Designing a minibinder against a glutamine amidotransferase domain

The target is a glutamine amidotransferase domain-containing protein, and the sequence used here may be just one domain of it.

Target sequence: MRPNIGISLRITYAKDYDEKRDSLSHDWPKLMEKLGVNIVFIPNSLKNVHSYLTELNLSGFIISGGDNVGDDVERDKTEIEMIKFATKNKIPLFGVCRGMQIINKFFDGTVSVNEKSNHVGKHHTVNIVNRNFFRFFKNRNAKVNSFHNNLIYTENLGCDLIPFATVSGDGTVEGFFHKFFPIIGVMWHPERRTTLESKTLLKHFFVKNPLFIH

The binder is a helical miniprotein of 92 residues.

Starting design: GAEERKAELRREIAEALAELERVRRENPGVTPEMRRLVRRIARLLKRLRRIDEADGRDGATLRSFSSIVHSFIKDLPDLMNIFLDVKYSDSD

A model of the two together, with the target as the first chain:
């Protein structure tokens, strides 16, 4: 049986009228198919997210990217419930870009806005700084895409979040994992022009052995 | 003031954590006392978080205490449920 992975959704609006929609890039279903997993959408409009998650037999969670934390209260609430549920039940959870940022906030970290960010619309190099992650990257210096204005500095990491990828010279964290729970966050978008490294990391985390991070 | 309130919260949290460690050392399983202590610690941390947020202050002390709690409860699901339920409740 293929694992069922719950994924959070971006809130968007109809082009010409005020209708909220839950949206997900086609990049995600395409990537999930390559990983050999099923995708399950977690709606932002539910009053009782906990009951919904309890009744699904989910093997993992993805907190998707796009927009900023705080832009949509319904999305934030839904994603907090997903992180809470995953933490309680030790279910693998992976946050992407904004998803990394809301995980950081969940563990009492802070996120900084950089109006002059060198991280938007560019590829940049991150240093892989944790040996448990070395096998997923060809080199200790890996190229990743960058589509974000928000930064997480090492000193502002949430409780028990440990860096595995950093940018040299500016003290920013581009990837972390949790010391005790099977939780990973990355600031890049593995679903966009997926690299072999990102595919291998996600497959190992959701399909093989999430405990490799410990 | 806020600094005095935070100092008192830090003392109460430290005392409750010390008591939790003592009870754990004396008992191999999860006890009603441990449940009560974890609930109390979670409420105290929630109040500390609210003060830090209102002040715009960095939560380094909050994160330090939370780390101690997480280390303690990571393999104790009953206590984990209590801690997270209190942390993310709308009351208290």
């Amino acid at each position: 049986m293929r694992p069922n992975i719950g994924i959070s959704l971006r809130i968007t609006y109809a082009k010409d009228y005020d209708e909220k929609r839950d949206s997900l890039s086609h990049d995600w279903p395409k990537l999930m198919e390559k990983l050999g997993v099923n995708i399950v959408f977690i709606p932002n409009s539910l009053k009782n997210v906990h009951s919904y998650l309890t009744e699904l037999n989910l093997s993992g969670f993805i907190i998707s990217g796009g927009d900023n934390v705080g832009d949509d209260v319904e999305r934030d609430k839904t994603e907090i419930e997903m992180i809470k549920f995953a933490t309680k039940n030790k279910i693998p959870l992976f946050g992407v870009c904004r998803g990394m940022q809301i995980i950081n906030k969940f563990f009492d970290g802070t996120v900084s806005v950089n109006e002059k960010s060198n991280h938007v619309g560019k590829h940049h190099t991150v240093n892989i700084v944790n040996r448990n992650f070395f096998r997923f990257f060809k080199n200790r210096n890996a190229k990743v895409n960058s589509f974000h204005n928000n930064l997480i500095y090492t000193e502002n990491l949430g409780c028990d979040l440990i860096p595995f990828a950093t940018v040299s010279g500016d003290g920013t964290v581009e990837g972390f994992f949790h010391k005790f729970f099977p939780i990973i966050g990355v600031m890049w978008h593995p679903e966009r022009r997926t690299t072999l490294e990102s595919k291998t990391l996600l497959k190992h985390f959701f399909v093989k052995n999430p405990l490799f991070i410990h | 003031g806020a600094e005095e309130r935070k100092a008192e919260l830090r003392r109460e949290i430290a005392e409750a954590l010390a008591e939790l460690e003592r009870v754990r050392r004396e008992n191999p399983g999860v006890t009603p006392e441990m449940r009560r202590l974890v609930r109390r610690i979670a409420r105290l941390l929630k109040r500390l978080r609210r003060i830090d947020e209102a002040d715009g202050r960095d939560g380094a002390t909050l994160r330090s205490f939370s780390s101690i709690v997480h280390s303690f409860i990571k393999d104790l699901p009953d206590l984990m449920n209590i801690f997270l339920d209190v942390k993310y409740s709308d009351s208290d």

The target site combines a helical face (I80, K84, T87, K88, F106 and F107) with loops that carry K90, D108, the stretch from L157 to D160, F180 and F181. The binder's third helix lies across the loops, and its fourth meets the helical face. Both chains have interface residues numbered 84, 87 and 88, so watch which chain is meant. Edits always refer to the binder, and each mutant is built from the running best and compared with it. Every structure and outcome here is computed, with nothing measured in the laboratory.

In the L62N and R63M mutant, the binder's predicted hold on the target is much weaker. Binder L62 originally rests against target D108, while R63 lies along target D108, G158 and C159 and hydrogen bonds to the backbone of D108 and L157. N62 finds no steady partner, and M63 stays against D108 and G158 but cannot donate those bonds. Either edit could be responsible.

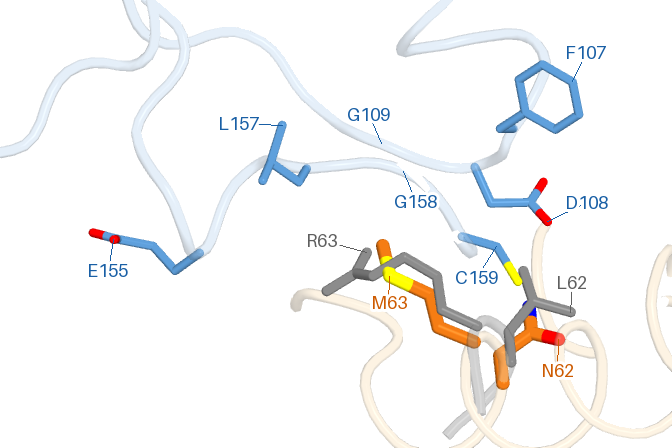
R63M and L62N near target D108, L157, G158 and C159, with old side chains gray, new ones orange and target residues blue. The close-ups each come from a single predicted structure, whose polar contacts are dashed; some don't hold up in repeat predictions, and the text doesn't count them.

With L62H alone, predicted binding suffers badly. The histidine still touches target D108, but binder R63 loses its bond to the target L157 backbone and binder S66 leaves target C159. A polar ring here may disturb how the third helix sits.

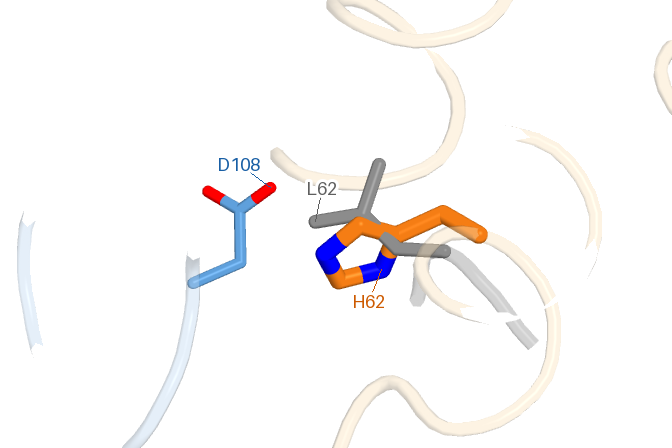
L62H beside target D108.

L62R, K74P and D85E together give a far worse predicted binder. The edits affect the contact with target D108, binder K74's backbone bond to target K90 and its contact with F180, and binder D85's salt bridges to target K84 and K88. The mutant cannot be placed reliably on the target, so there are no new contacts to separate the causes.

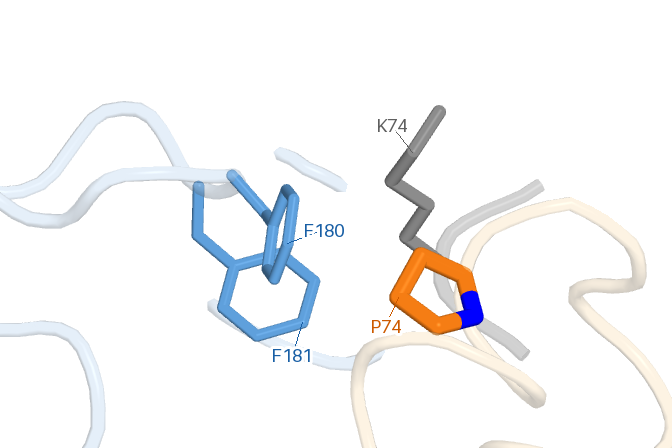
K74P near target F180 and F181, with the mutant laid onto the earlier design's pose.

In the R63K and Y88S mutant, the modelled hold is much weaker, and again the binding position is uncertain. Lysine keeps arginine's charge but offers fewer hydrogen bond donors. Serine removes the ring with which binder Y88 covers target I80 and F106. Both losses are plausible causes.

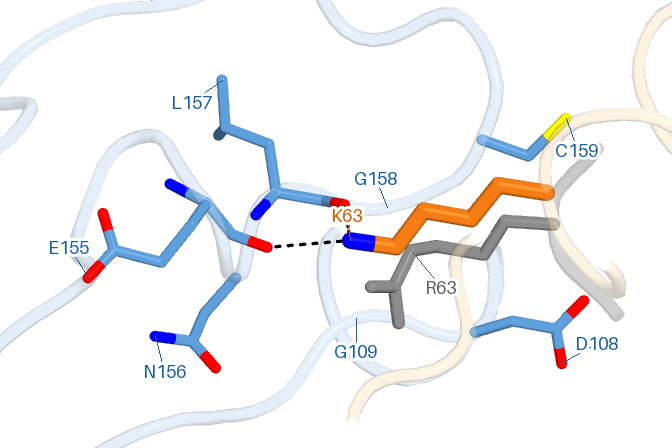
R63K near target D108, L157, G158 and C159.

With Y88F, predicted binding improves greatly. The tyrosine touches target I80 and F106 and hydrogen bonds to the F106 backbone. Phenylalanine gives up that bond, keeps the nonpolar contacts and also reaches target K84. Meanwhile, binder L84 and D85 lose their contacts with target K88. This greasy patch seems to suit a plain ring, perhaps because the hydroxyl constrains how the ring can settle. Y88F is carried forward into the running best.

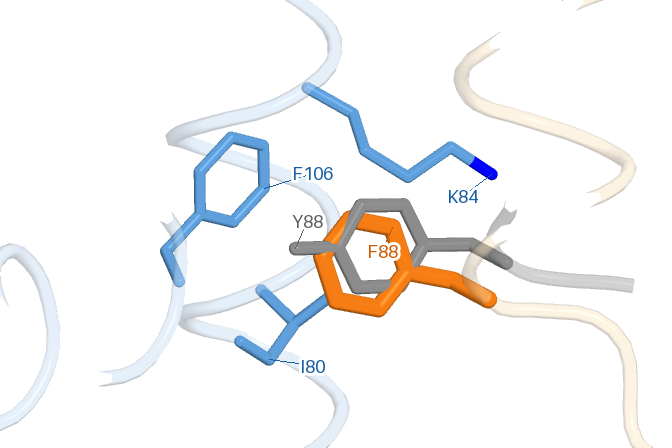
Y88F among target I80, K84 and F106.

R63G with M80E makes a far worse predicted binder, with no trustworthy placement on the target. Glycine removes the arginine's bonds to the target backbone and tends to loosen a helix. Glutamate puts a charge where binder M80 lies against target T87 and F181. The two effects cannot be separated.

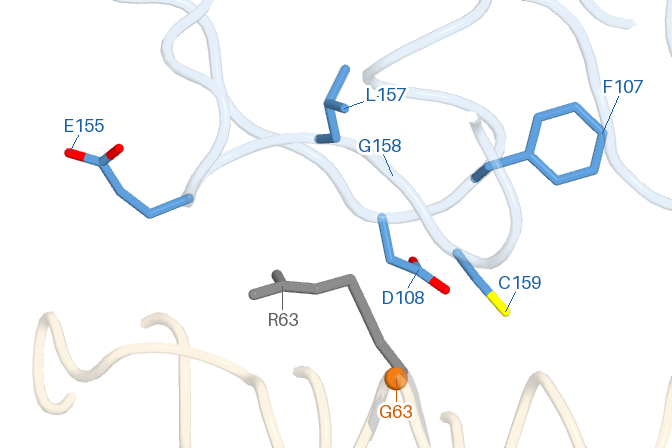
R63G near target D108, L157, G158 and C159, with the mutant laid onto the earlier design's pose.

In the L84F mutant, the predicted hold is essentially unchanged. Binder L84 touches target K84, T87 and F106, and the phenylalanine keeps K84 and F106 but leaves T87. The extra bulk apparently fits without adding anything, and the leucine stays.

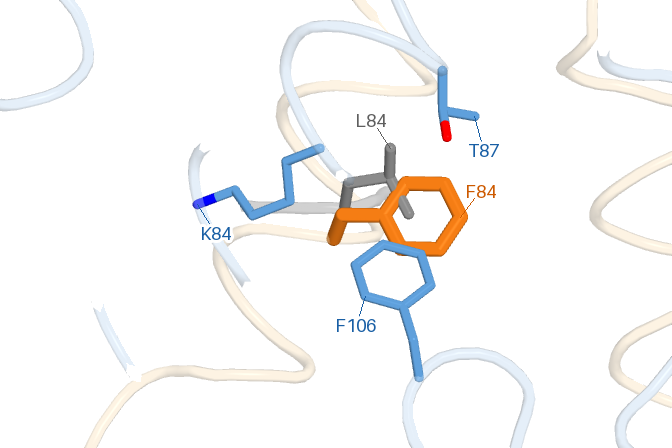
L84F beside target K84, T87 and F106.

With S66I, modelled binding suffers. The serine touches target C159, and isoleucine reaches D108 as well, while binder H70 gains a bond to target D160 and binder L84 touches target K88. However, binder L62 leaves target D108 and R63 loses its bond to the L157 backbone. The larger side chain probably crowds its neighbors out of place, so its added contacts come at a price.

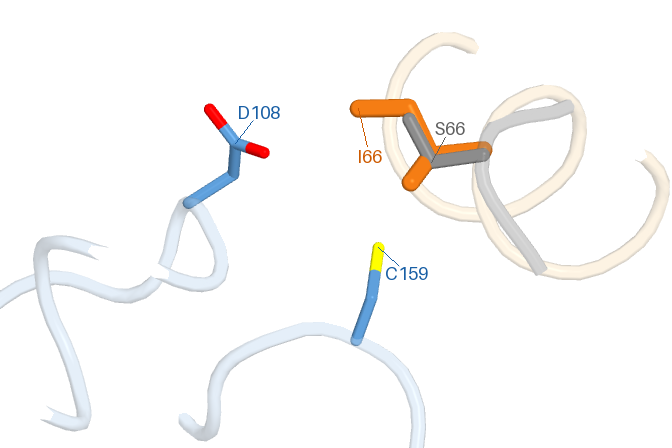
S66I beside target D108 and C159.

G59F with N81S gives a better predicted binder. Binder G59, in a loop, has no steady partner, whereas phenylalanine reaches target T110. At binder position 81, serine stays against target K88 but drops the hydrogen bond that asparagine makes to it. The new ring contact is an appealing explanation, although neither edit is tested alone. Both join the running best.

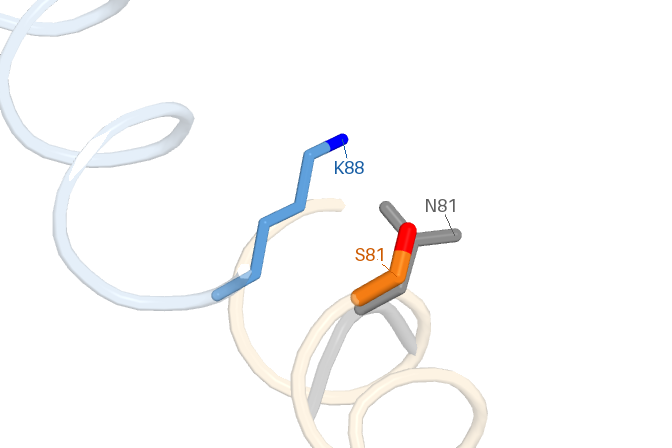
N81S beside target K88.

In the H70M, K74H and L84F mutant, the computed hold is about the same. M70 keeps target F180 and trades F107 for F181. H74 preserves the lysine's backbone bond to target K90 and its contacts with F180 and F181, while F84 again leaves target T87. Elsewhere, binder S81 gains a bond to target K88, binder S71 leaves F180, and binder D75 loses its salt bridge to K90. The gains and losses may cancel, and none of the edits is kept.

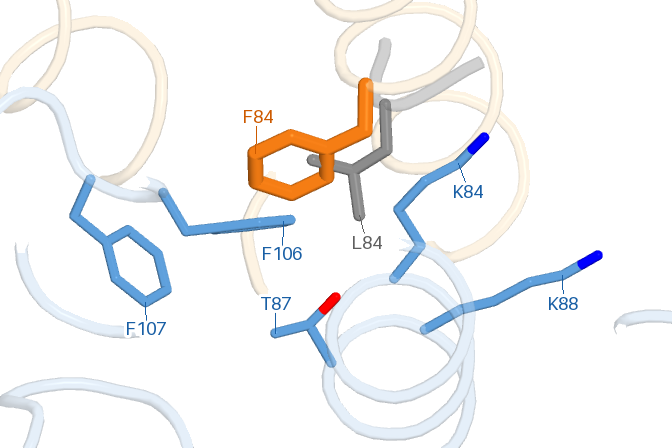
L84F among target K84, T87, K88, F106 and F107.

With K87I, predicted binding suffers severely, and the complex no longer has a dependable arrangement. Binder K87 forms a salt bridge with target D108 and a hydrogen bond to the F106 backbone. Isoleucine can make neither. Because this edit stands alone, it is good evidence that the lysine matters, most likely as a polar anchor for the fourth helix.

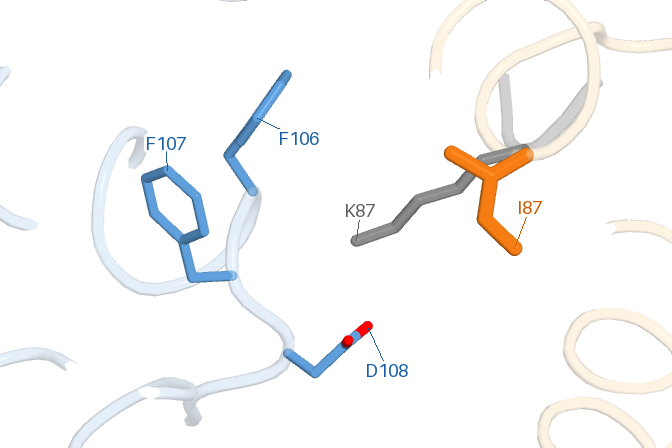
K87I near target F106, F107 and D108, with the mutant laid onto the earlier design's pose.

F59Y with S71A brings no real change in predicted binding. Y59 touches target T110 as phenylalanine does, and A71 touches target F180 as serine does. Adding one hydroxyl and removing another leaves these contacts intact, and the running best stands.

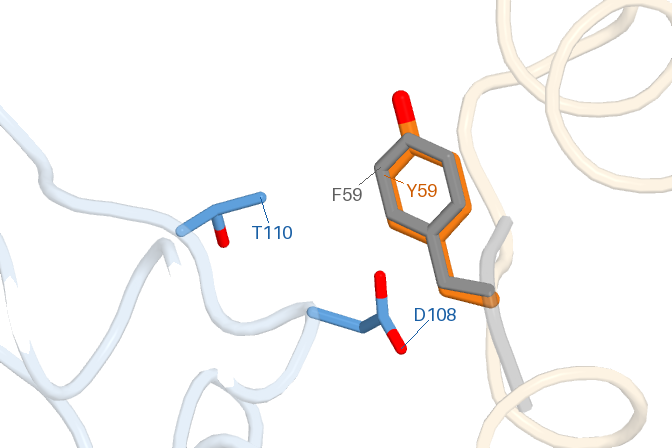
F59Y near target D108 and T110.

In the S66Y, S81D and L84F mutant, the predicted hold is much weaker. D81 gains a salt bridge to target K88, and F84 behaves as before. Y66 spreads over target D108 and C159, and binder H70 also reaches C159, but binder L62 and R63 no longer rest against D108. The resemblance to S66I suggests crowding at position 66, though the aspartate could contribute too.

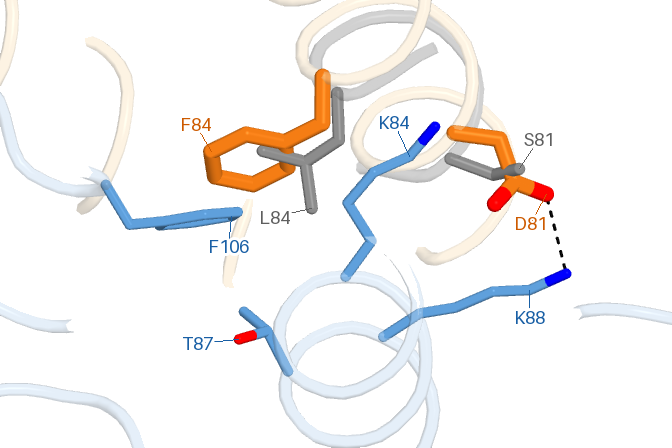
L84F and S81D near target K84, T87, K88 and F106.

With V23A, L62V and K74H, predicted binding improves. Binder position 23, in the first helix, has no steady target contact before or after. V62 only grazes target D108, and binder F59 now lies against that residue. H74 hydrogen bonds to target K90 and stays against F180 and F181. Binder H70 gains target C159, while M80 leaves target T87. The smaller, still nonpolar valine may make room for F59, but no edit can take sole credit. All three are carried forward.

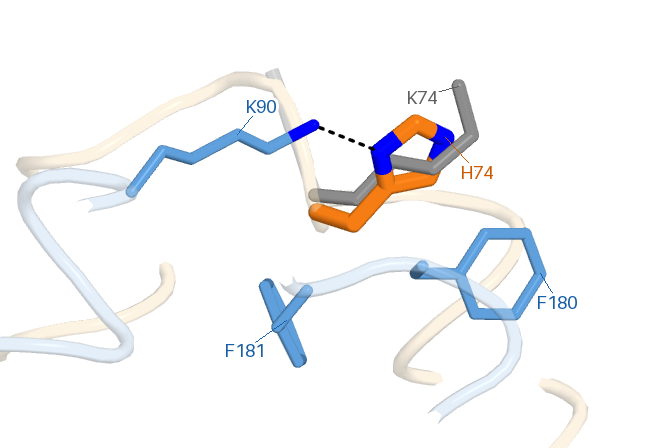
K74H among target K90, F180 and F181.

R49E, R63K and H74N together give a worse predicted binder. Binder R49 forms a salt bridge with target D108, and glutamate replaces that attraction with a nearby like charge. K63 keeps the bond to the target L157 backbone but loses the one to D108, and binder F59 also leaves D108. N74 preserves the histidine's contacts, so the changes around D108 are the likelier cause.

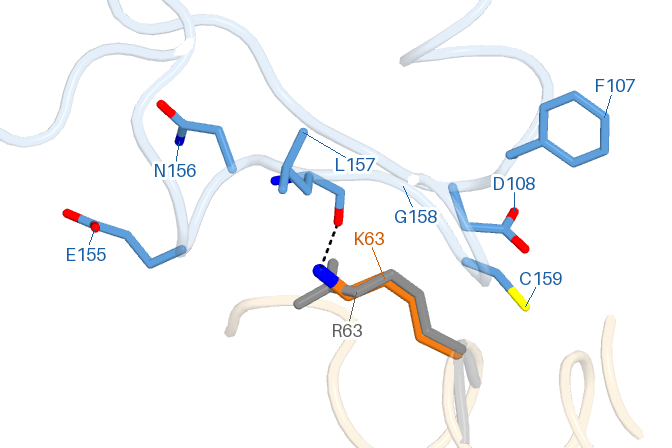
R63K near target D108, L157, G158 and C159.

In the L84T mutant, the modelled hold is about unchanged. Threonine keeps target K84 but lets go of T87 and F106, while binder P77 comes to touch target K88. With both larger and smaller side chains tolerated, binder position 84 appears forgiving. The leucine stays.

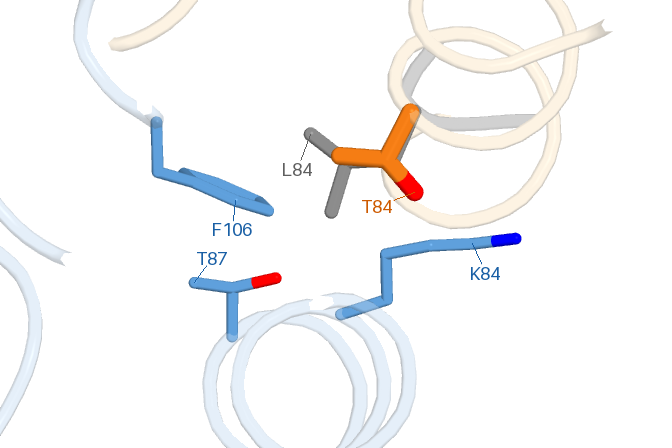
L84T near target K84, T87 and F106.

With F59H, predicted binding is largely unaffected. Histidine brushes target D108 more lightly than phenylalanine does, while binder V62 moves against D108 and binder D58 gains a hydrogen bond to target T110. These neighbors may make up the difference, and the edit is not kept.

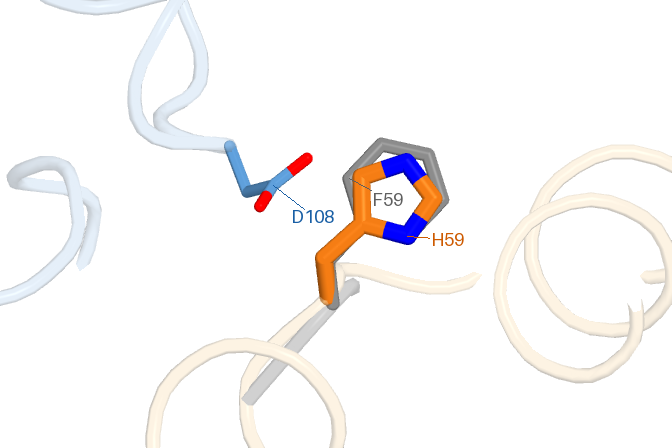
F59H beside target D108.

The best design overall carries V23A, G59F, L62V, K74H, N81S and Y88F. It is predicted to bind far better than the start, with a confidently modelled interface.

Final design: GAEERKAELRREIAEALAELERARRENPGVTPEMRRLVRRIARLLKRLRRIDEADGRDFATVRSFSSIVHSFIHDLPDLMSIFLDVKFSDSD

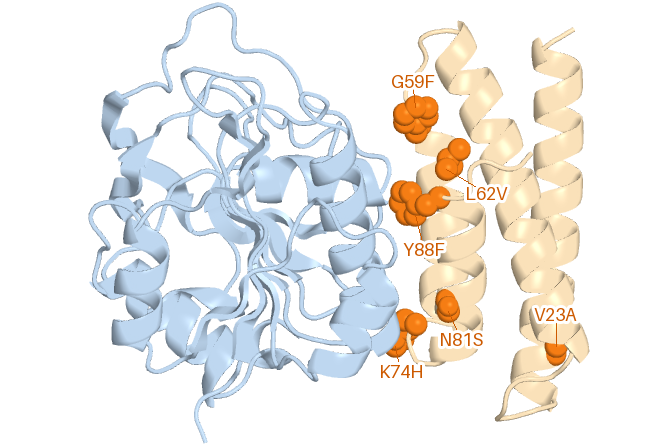
The final complex, with the target pale blue, the binder pale orange and side chains that differ from the start shown as orange spheres.

The predictions favor a binder that surrounds target D108 with positive charge and hydrogen bond donors. Lysine at binder position 87 has the most direct support. Arginine at 63, bonding to the target backbone, and arginine at 49, pairing with D108, also look worth keeping, although they are only ever replaced alongside other edits. On the helical face, the predictions favor phenylalanine at binder position 88, set against target I80, K84 and F106. Nearby, binder M80 covers target F181, and binder D85 pairs with target K84.

Along the third helix, the predictions favor a modest nonpolar residue at binder position 62 and a small one at 66. The best design also bonds to target D160 through S67 and H70, and covers target F180 with H70 and H74. There is more freedom at binder position 59, where phenylalanine, tyrosine and histidine fare alike, and at 84, where leucine, phenylalanine and threonine do. The changes to avoid, on these predictions, are polar residues at binder position 62, bulk at 66, loss of the lysine at 87, a hydroxyl on the ring at 88 and, more tentatively, negative charge beside target D108.